The target is the RNA-binding protein Hfq from Paenibacillus.

Target sequence: MSNNVQDLFLNQCRREKVKVTIFLANGVPMMGKIIHYDAYSIVIEVEKGGYQAFIYKHAILSIVPVFAVGITARQKCNVELHSNDLLSHCLMKKIPVELYLINGKKMTGTISHYDKYSLVLNSPDRKQNFIFKHGVSTILPSEKVILTTAKPI

Starting binder sequence: SPPEEMRRLARRQIRIVRELEKNKDLDYFQLINLAAIASVAAQAAKGTPDEKEAFDLAKRFFERAERVDPSRAAQVKKWFKNFEKALEALN

Backbone model:
């Protein structure tokens, strides 16, 4: 039973019936409303009374709702992550990052949530980007983190 | 098996988008969505006869989208180019 950020995000998109843009690994977007999901897949309804598209999660890089959905983790995301990893530091210190997808696309913003398989990046234009980690190539913090030994005063 | 199930899904998706192509009143967003579905179907059908049909459907949907909204044509061409590259990389 997962109580992770991914399930919270997908369920909130479904409940709020928010229109989302799904960015596929092949570089093509798809737009619609999430009506169902399971461990492997998401079902998108393209228009009411129209057709439904079944999409495997591995074909998806990111999902962007037209308005941000509430991922209310007043107590941290229930997925226990190491506190000293790069994502934890960027989240806790609100360090902006550059994020490169495996298709070469670049995104910028701050990480607000993450779990074992996913993260949420909030861009400066207030877009909420839900991103599967399998679609991420590189994460570069905007502040140079140089391993420096404290020097004598 | 998962690969065979994916190919069956692709054939079903191809039938659906083929029928929807007959609708001449599709708007820009509907056309991009159909192109996206056809593009996924083409990848799922890679190496089978269905690949070419799905590819041709995706291409026609992209081309119609460019005609319906010329102000977005540059972006649509970029998406089609990305799709072509992704499909070829599956070899």
């Amino acid at each position: 039973m997962s109580n992770n950020v991914q399930d919270l995000f997908l369920n909130q998109c479904r409940r709020e019936k928010v229109k989302v843009t799904i960015f596929l690994a092949n570089g093509v977007p798809m737009m619609g409303k999430i009506i169902h999901y399971d461990a492997y897949s998401i079902v998108i309804e393209v228009e009411k009374g129209g057709y439904q598209a079944f999409i495997y999660k591995h074909a998806i890089l990111s999902i962007v709702p037209v308005f941000a959905v509430g991922i209310t983790a007043r107590q941290k995301c229930n997925v226990e992550l190491h506190s000293n990893d790069l994502l934890s530091h960027c989240l806790m210190k609100k360090i902006p990052v550059e994020l490169y997808l495996i298709n070469g696309k670049k995104m910028t913003g701050t990480i607000s949530h993450y779990d074992k398989y996913s993260l949420v990046l909030n861009s400066p234009d207030r877009k909420q980007n839900f991103i599967f980690k399998h679609g991420v190539s590189t994460i570069l913090p905007s502040e140079k983190v140089i391993l420096t030994t404290a020097k004598p005063i | 098996s998962p690969p065979e199930e994916m190919r069956r899904l692709a054939r079903r998706q191809i039938r659906i988008v083929r029928e929807l192509e007959k609708n001449k009143d599709l708007d820009y967003f509907q056309l991009i969505n159909l192109a996206a579905i056809a593009s996924v179907a083409a990848q799922a059908a890679k190496g089978t006869p269905d690949e070419k049909e799905a590819f041709d459907l995706a291409k026609r949907f992209f081309e119609r989208a460019e005609r319906v909204d010329p102000s977005r044509a540059a972006q649509v061409k970029k998406w089609f180019k990305n799709f072509e590259k992704a499909l070829e990389a599956l070899n």

Nothing here comes from an experiment: the structures and all changes in binding are computed predictions.

## Design 1: I37E

What happens when I37E puts a glutamate into the binder's second helix?

Prediction: The design is predicted to bind worse than the starting binder, which remains the incumbent. Ile37 rests against target Tyr51 and Ala53. Glu37 keeps these neighbours and also reaches target Met30, so the likely cost is chemical: a charged group gives up water to sit on a largely nonpolar patch.

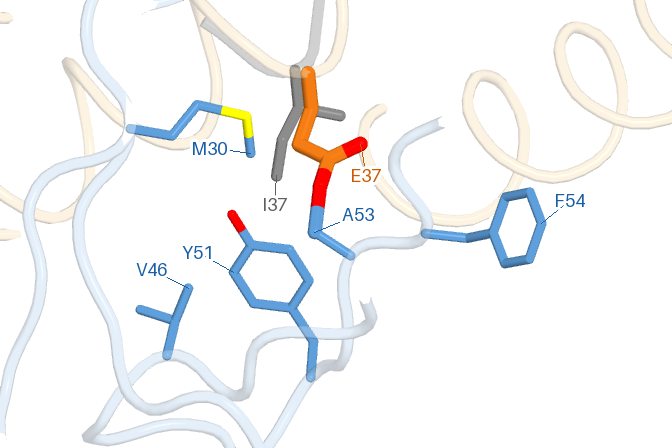
I37E near target Met30, Tyr51 and Ala53, with the old side chain in gray, the new one in orange and target residues in blue. In every panel, a dashed line is a polar contact in that particular model; the discussion ignores those that don't recur across predictions.

## Design 2: N33H and I37F

How does helix 2 take the aromatic rings introduced by N33H and I37F?

Prediction: Predicted binding is greatly reduced, and both mutations are dropped. In the incumbent, Asn33 hydrogen-bonds to the backbone of target Met31 and touches target Val46, while Ile37 meets target Tyr51 and Ala53. The variant cannot be placed reliably on Hfq. Crowding or a lost hydrogen bond is plausible, but neither mutation can be singled out.

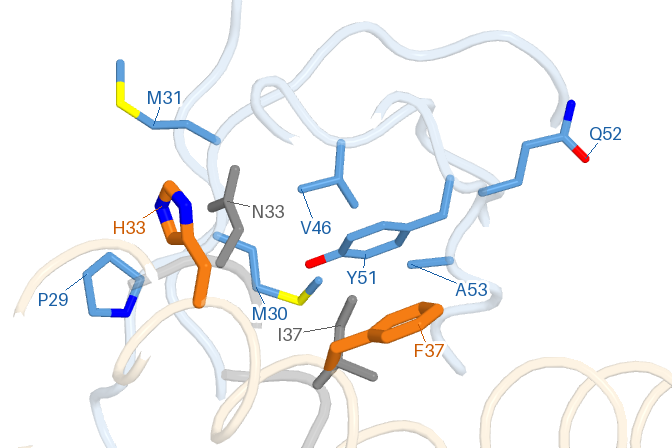
N33H and I37F beside target Met31, Val46, Tyr51 and Ala53.

## Design 3: A36L

What follows when A36L enlarges a small side chain on helix 2?

Prediction: This design is predicted to bind far worse, so the incumbent stays. The methyl group of binder Ala36 lies against target Met30, and with leucine there is no dependable bound arrangement. Since both residues are nonpolar, size is the probable cause: the helix may approach the target too closely to accommodate leucine.

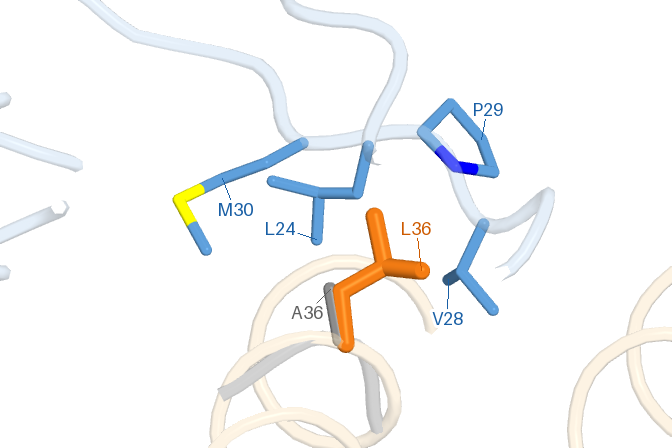
A36L, laid onto the earlier design's pose, with target Leu24, Val28, Pro29 and Met30.

## Design 4: L9E and Q43E

L9E and Q43E add negative charge to helices 1 and 2. How does the binder fare?

Prediction: Predicted binding is improved, and this design becomes the incumbent. Glu9 lies against target Phe54 as leucine did, and Glu43 preserves glutamine's packing and hydrogen bond with target Asn26. Elsewhere, binder Gln13 gains a hydrogen bond to target Tyr51. A carboxylate may be a stronger acceptor for the asparagine amide, but the gain cannot be assigned to either mutation alone.

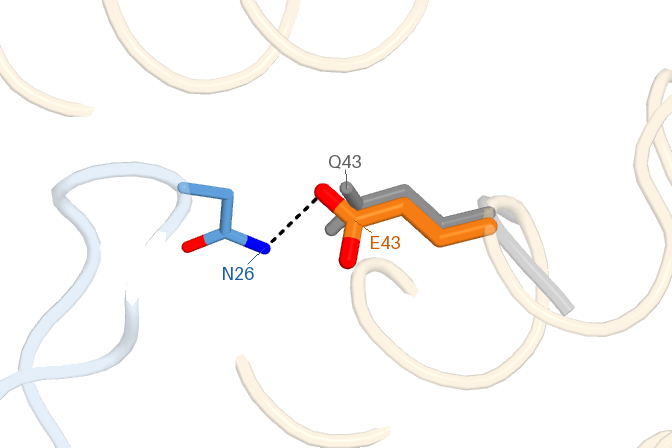
Q43E next to target Asn26.

## Design 5: I37P

What does proline do in the middle of helix 2, with I37P?

Prediction: The design is predicted to bind worse, and Ile37 is kept. Isoleucine touches target Tyr51 and Ala53, whereas proline touches target Met30 and Tyr51. Proline also lacks the backbone NH that a helix uses for hydrogen bonding, so both the altered packing and a disturbed helix may contribute.

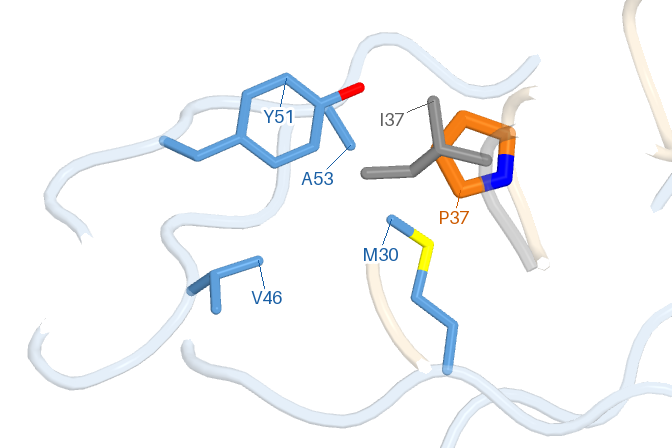
I37P among target Met30, Val46, Tyr51 and Ala53.

## Design 6: L20R

L20R places a long, positively charged side chain on helix 1. What is the effect?

Prediction: Predicted binding is essentially unchanged, and the mutation is not adopted. Arg20 retains leucine's contact with target Tyr51 and adds a hydrogen bond to the backbone of target Gly49. Binder Arg12 bonds to the backbone of target Gln52, while binder Gln13 switches from target Tyr51 to the backbone of target Phe54. The added bonds may simply replace ones these groups would make with water.

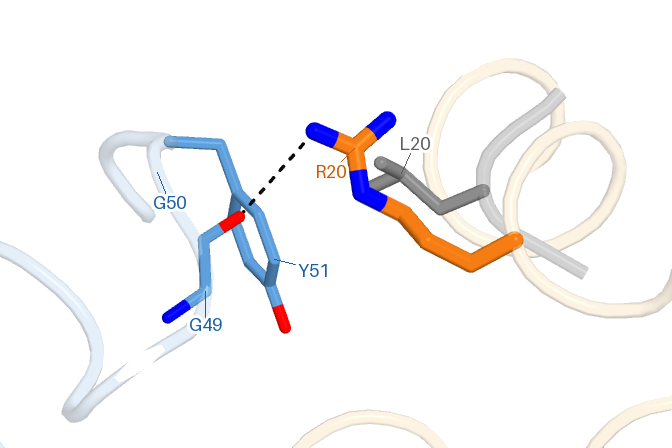
L20R alongside target Gly49, Gly50 and Tyr51.

## Design 7: L34F

What comes of L34F, which exchanges an aliphatic side chain on helix 2 for an aromatic one?

Prediction: The design is predicted to bind better, and L34F joins L9E and Q43E in the incumbent. Leu34 only grazes target Tyr51, and Phe34 makes similarly faint contact with target Val46. Binder Gln13 moves its hydrogen bond from target Tyr51 to the backbone of target Phe54. The ring may fill space at the edge of the nonpolar patch, but these contacts do not clearly explain the gain.

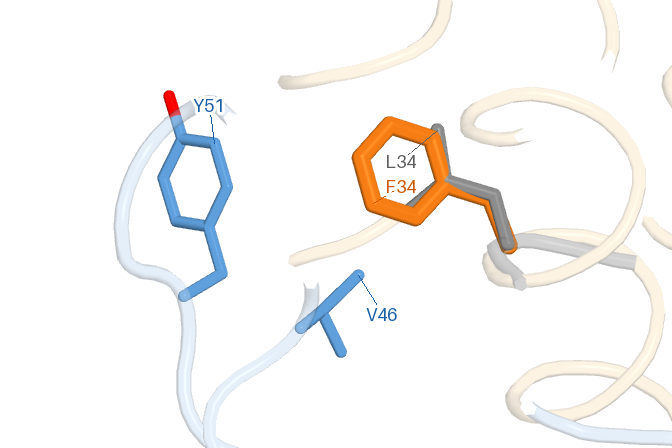
L34F with target Val46 and Tyr51.

## Design 8: E9H and A36V

How does the incumbent respond to E9H on helix 1 together with A36V on helix 2?

Prediction: Predicted binding is sharply reduced, and neither mutation is kept. Glu9 and Ala36 contact target Phe54 and Met30 respectively, but the variant's position is too uncertain to assign new contacts. Valine's branched side chain may crowd the target, as suspected for leucine in design 3, although the histidine could also contribute.

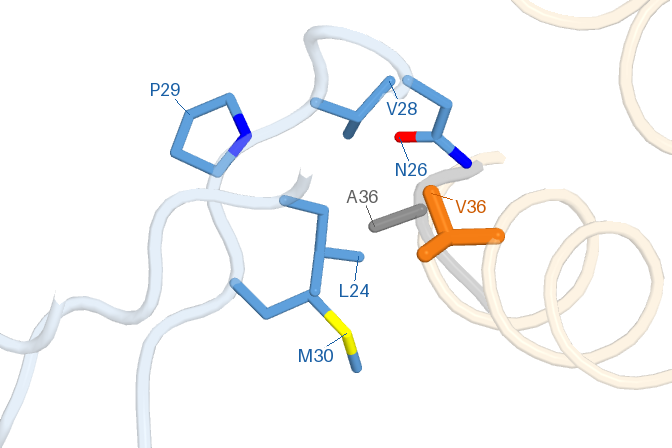
A36V facing target Leu24, Val28, Pro29 and Met30.

## Design 9: E43I

What happens when E43I makes this helix 2 position hydrophobic?

Prediction: The design is predicted to bind far worse, so Glu43 stays. Glutamate both touches and hydrogen-bonds to target Asn26, while isoleucine makes no lasting contact with Hfq. A new contact between binder Ala36 and target Val28 does not compensate. The target's asparagine appears to need a polar partner here.

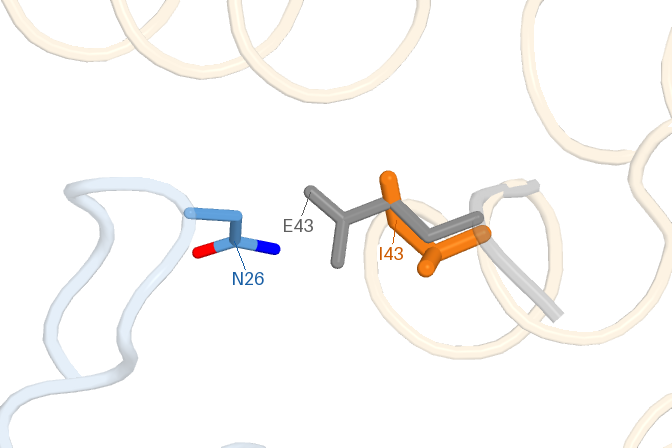
E43I beside target Asn26.

## Design 10: A41L and E43M

What about a flexible methionine at the same site, E43M, paired with A41L on the same helix?

Prediction: Predicted binding is reduced, and the incumbent stands. Binder position 41 has no persistent contact with Hfq as either alanine or leucine. Met43 still lies against target Asn26, as binder Phe83 now does, but the hydrogen bond from position 43 is gone. The retained packing may explain why the loss is smaller than with isoleucine, though A41L clouds the comparison.

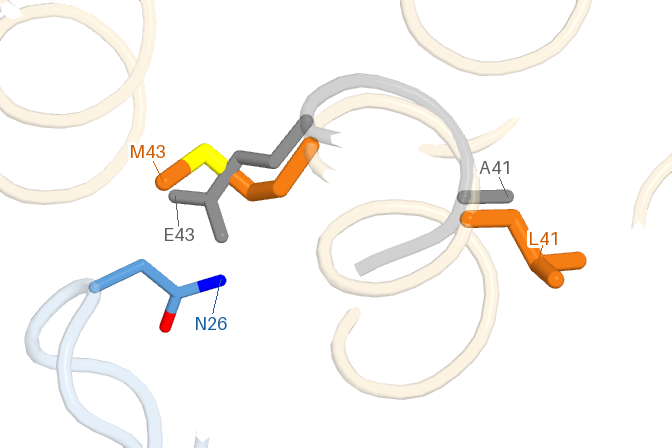
E43M and A41L, shown with target Asn26.

## Design 11: F34Y and A36P

F34Y adds a hydroxyl group to helix 2, and A36P adds a proline. What results?

Prediction: This pair is predicted to bind far worse and is discarded. In the incumbent, Phe34 brushes target Val46 and Ala36 sits against target Met30. No trustworthy complex emerges for the variant. Proline could distort the helix where it closely approaches Hfq, but its effect cannot be separated from the tyrosine's.

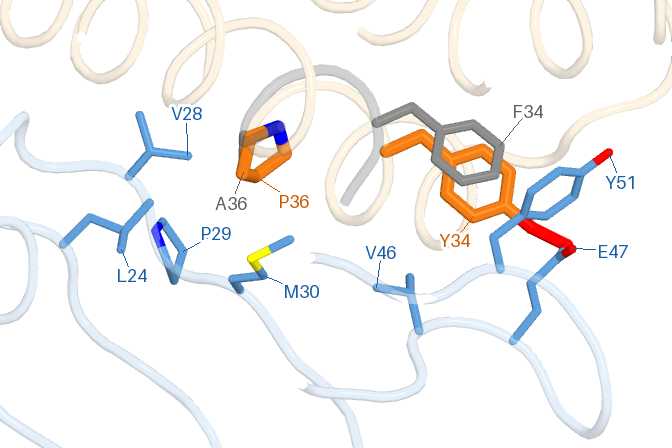
A36P and F34Y near target Val28, Met30, Val46 and Tyr51.

## Design 12: V17L and L20R

How does L20R fare when V17L accompanies it, one turn away on helix 1?

Prediction: Predicted binding is improved, and both mutations enter the incumbent. Val17 has no regular contact with Hfq, but the longer Leu17 reaches target Tyr51. Arg20 lies against that residue as Leu20 did, and binder Gln13 returns its hydrogen bond from the backbone of target Phe54 to target Tyr51.

Fuller packing around the tyrosine is a reasonable explanation. The neutral result for L20R in design 6 hints at a role for Leu17, but that design lacks Phe34 and V17L is not tested alone, so the credit belongs to the pair.

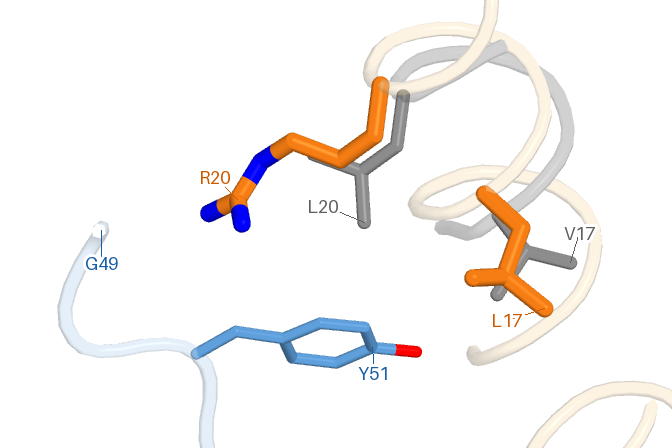
L20R and V17L by target Gly49 and Tyr51.

## Design 13: S39Q and F83Y

What is the effect of lengthening side chains on helices 2 and 4 with S39Q and F83Y?

Prediction: Predicted binding is greatly reduced, and the incumbent is retained. Gln39 hydrogen-bonds to target Asn26 as serine did. Tyr83 touches that asparagine but loses the backbone-to-backbone bond made by Phe83, and binder Glu43 and Ala86 lose hold of it altogether.

New contacts form from binder Ile32 to target Pro29 and from binder Ala36 to target Val28, along with a backbone hydrogen bond from binder Trp79 to target Asn26, but they do not make up the loss. One or both larger residues probably upset the close fit around the asparagine.

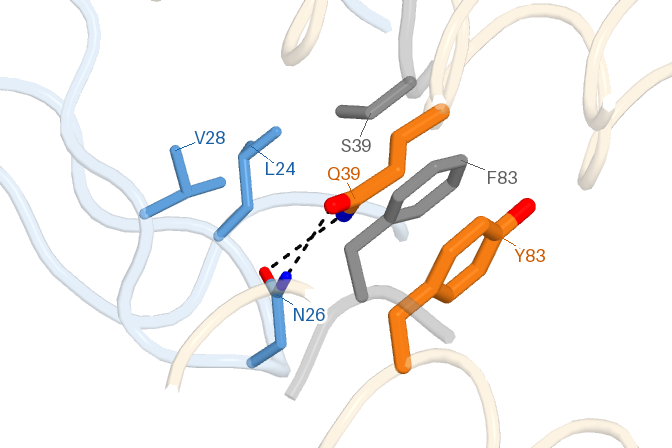
S39Q and F83Y with target Leu24, Asn26 and Val28.

## Design 14: F29H and A36L

What happens when A36L is combined with F29H, earlier in helix 2?

Prediction: The design is predicted to bind far worse, and neither mutation carries forward. Phe29 only skims target Met31, while Ala36 rests on target Met30. The variant has no reliable placement on Hfq. A36L alone has the same effect in design 3, so crowding by leucine could account for this result, which says little about His29.

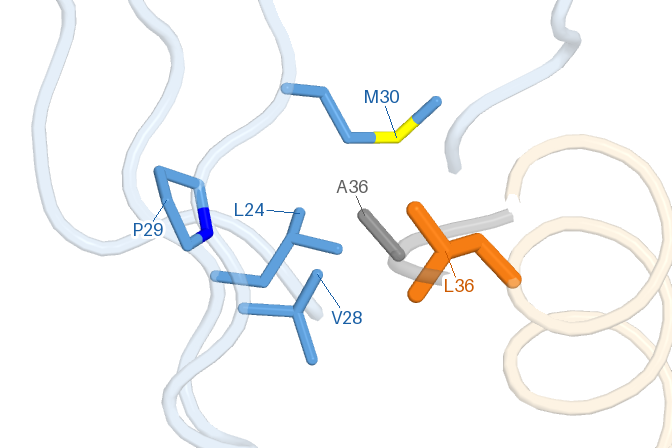
A36L opposite target Leu24, Val28, Pro29 and Met30.

## Design 15: D27Y

D27Y replaces an acidic residue in a binder loop with an aromatic one. What follows?

Prediction: Predicted binding is about the same, and the incumbent keeps Asp27. Neither side chain makes sustained contact with Hfq, which probably explains why such a large chemical change matters so little.

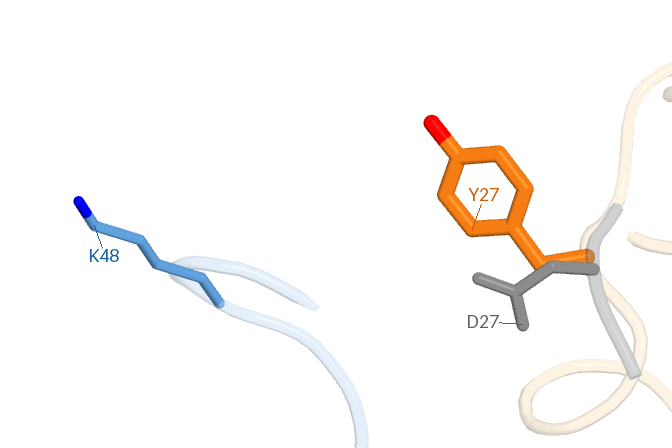
D27Y, shown with target Lys48.

## What Hfq wants from a binder

The best overall is design 12, which carries L9E, V17L, L20R, L34F and Q43E. It is predicted to bind far better than the starting binder, and its interface is modelled with confidence.

Final binder sequence: SPPEEMRREARRQIRILREREKNKDLDYFQLINFAAIASVAAEAAKGTPDEKEAFDLAKRFFERAERVDPSRAAQVKKWFKNFEKALEALN

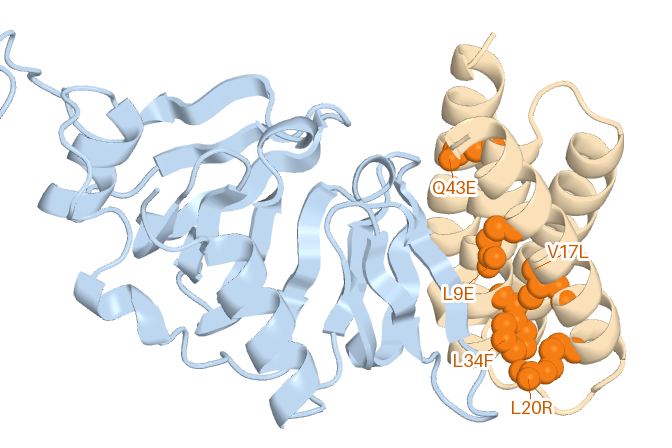
The whole final complex, with the target in pale blue, the binder in pale orange and the side chains that differ from the start as orange spheres.

The predictions favor a closely fitting nonpolar face on binder helix 2, with a small Ala36 against target Met30 and a hydrophobic Ile37 among target Met30, Val46, Tyr51 and Ala53. Beside them, binder Asn33 bonds to the backbone of target Met31. Binder Met6, Val40, Phe62 and Trp79 supply further packing, though no design tests them.

Around target Asn26, the favored arrangement has hydrogen bonds from binder Ser39, Glu43 and the backbone of Phe83. Around target Tyr51, it has a hydrogen bond from binder Gln13 and packing from the sizeable side chains of Ile16, Leu17, Arg20 and Phe34. Binder position 9 accepts glutamate against target Phe54.

The predictions argue against enlarging binder position 36, putting negative charge or proline at 37, making 43 nonpolar, or enlarging 33 and 37 or 39 and 83 together. They favor preserving the central fit and the polar contacts with target Asn26 while adding packing around target Tyr51.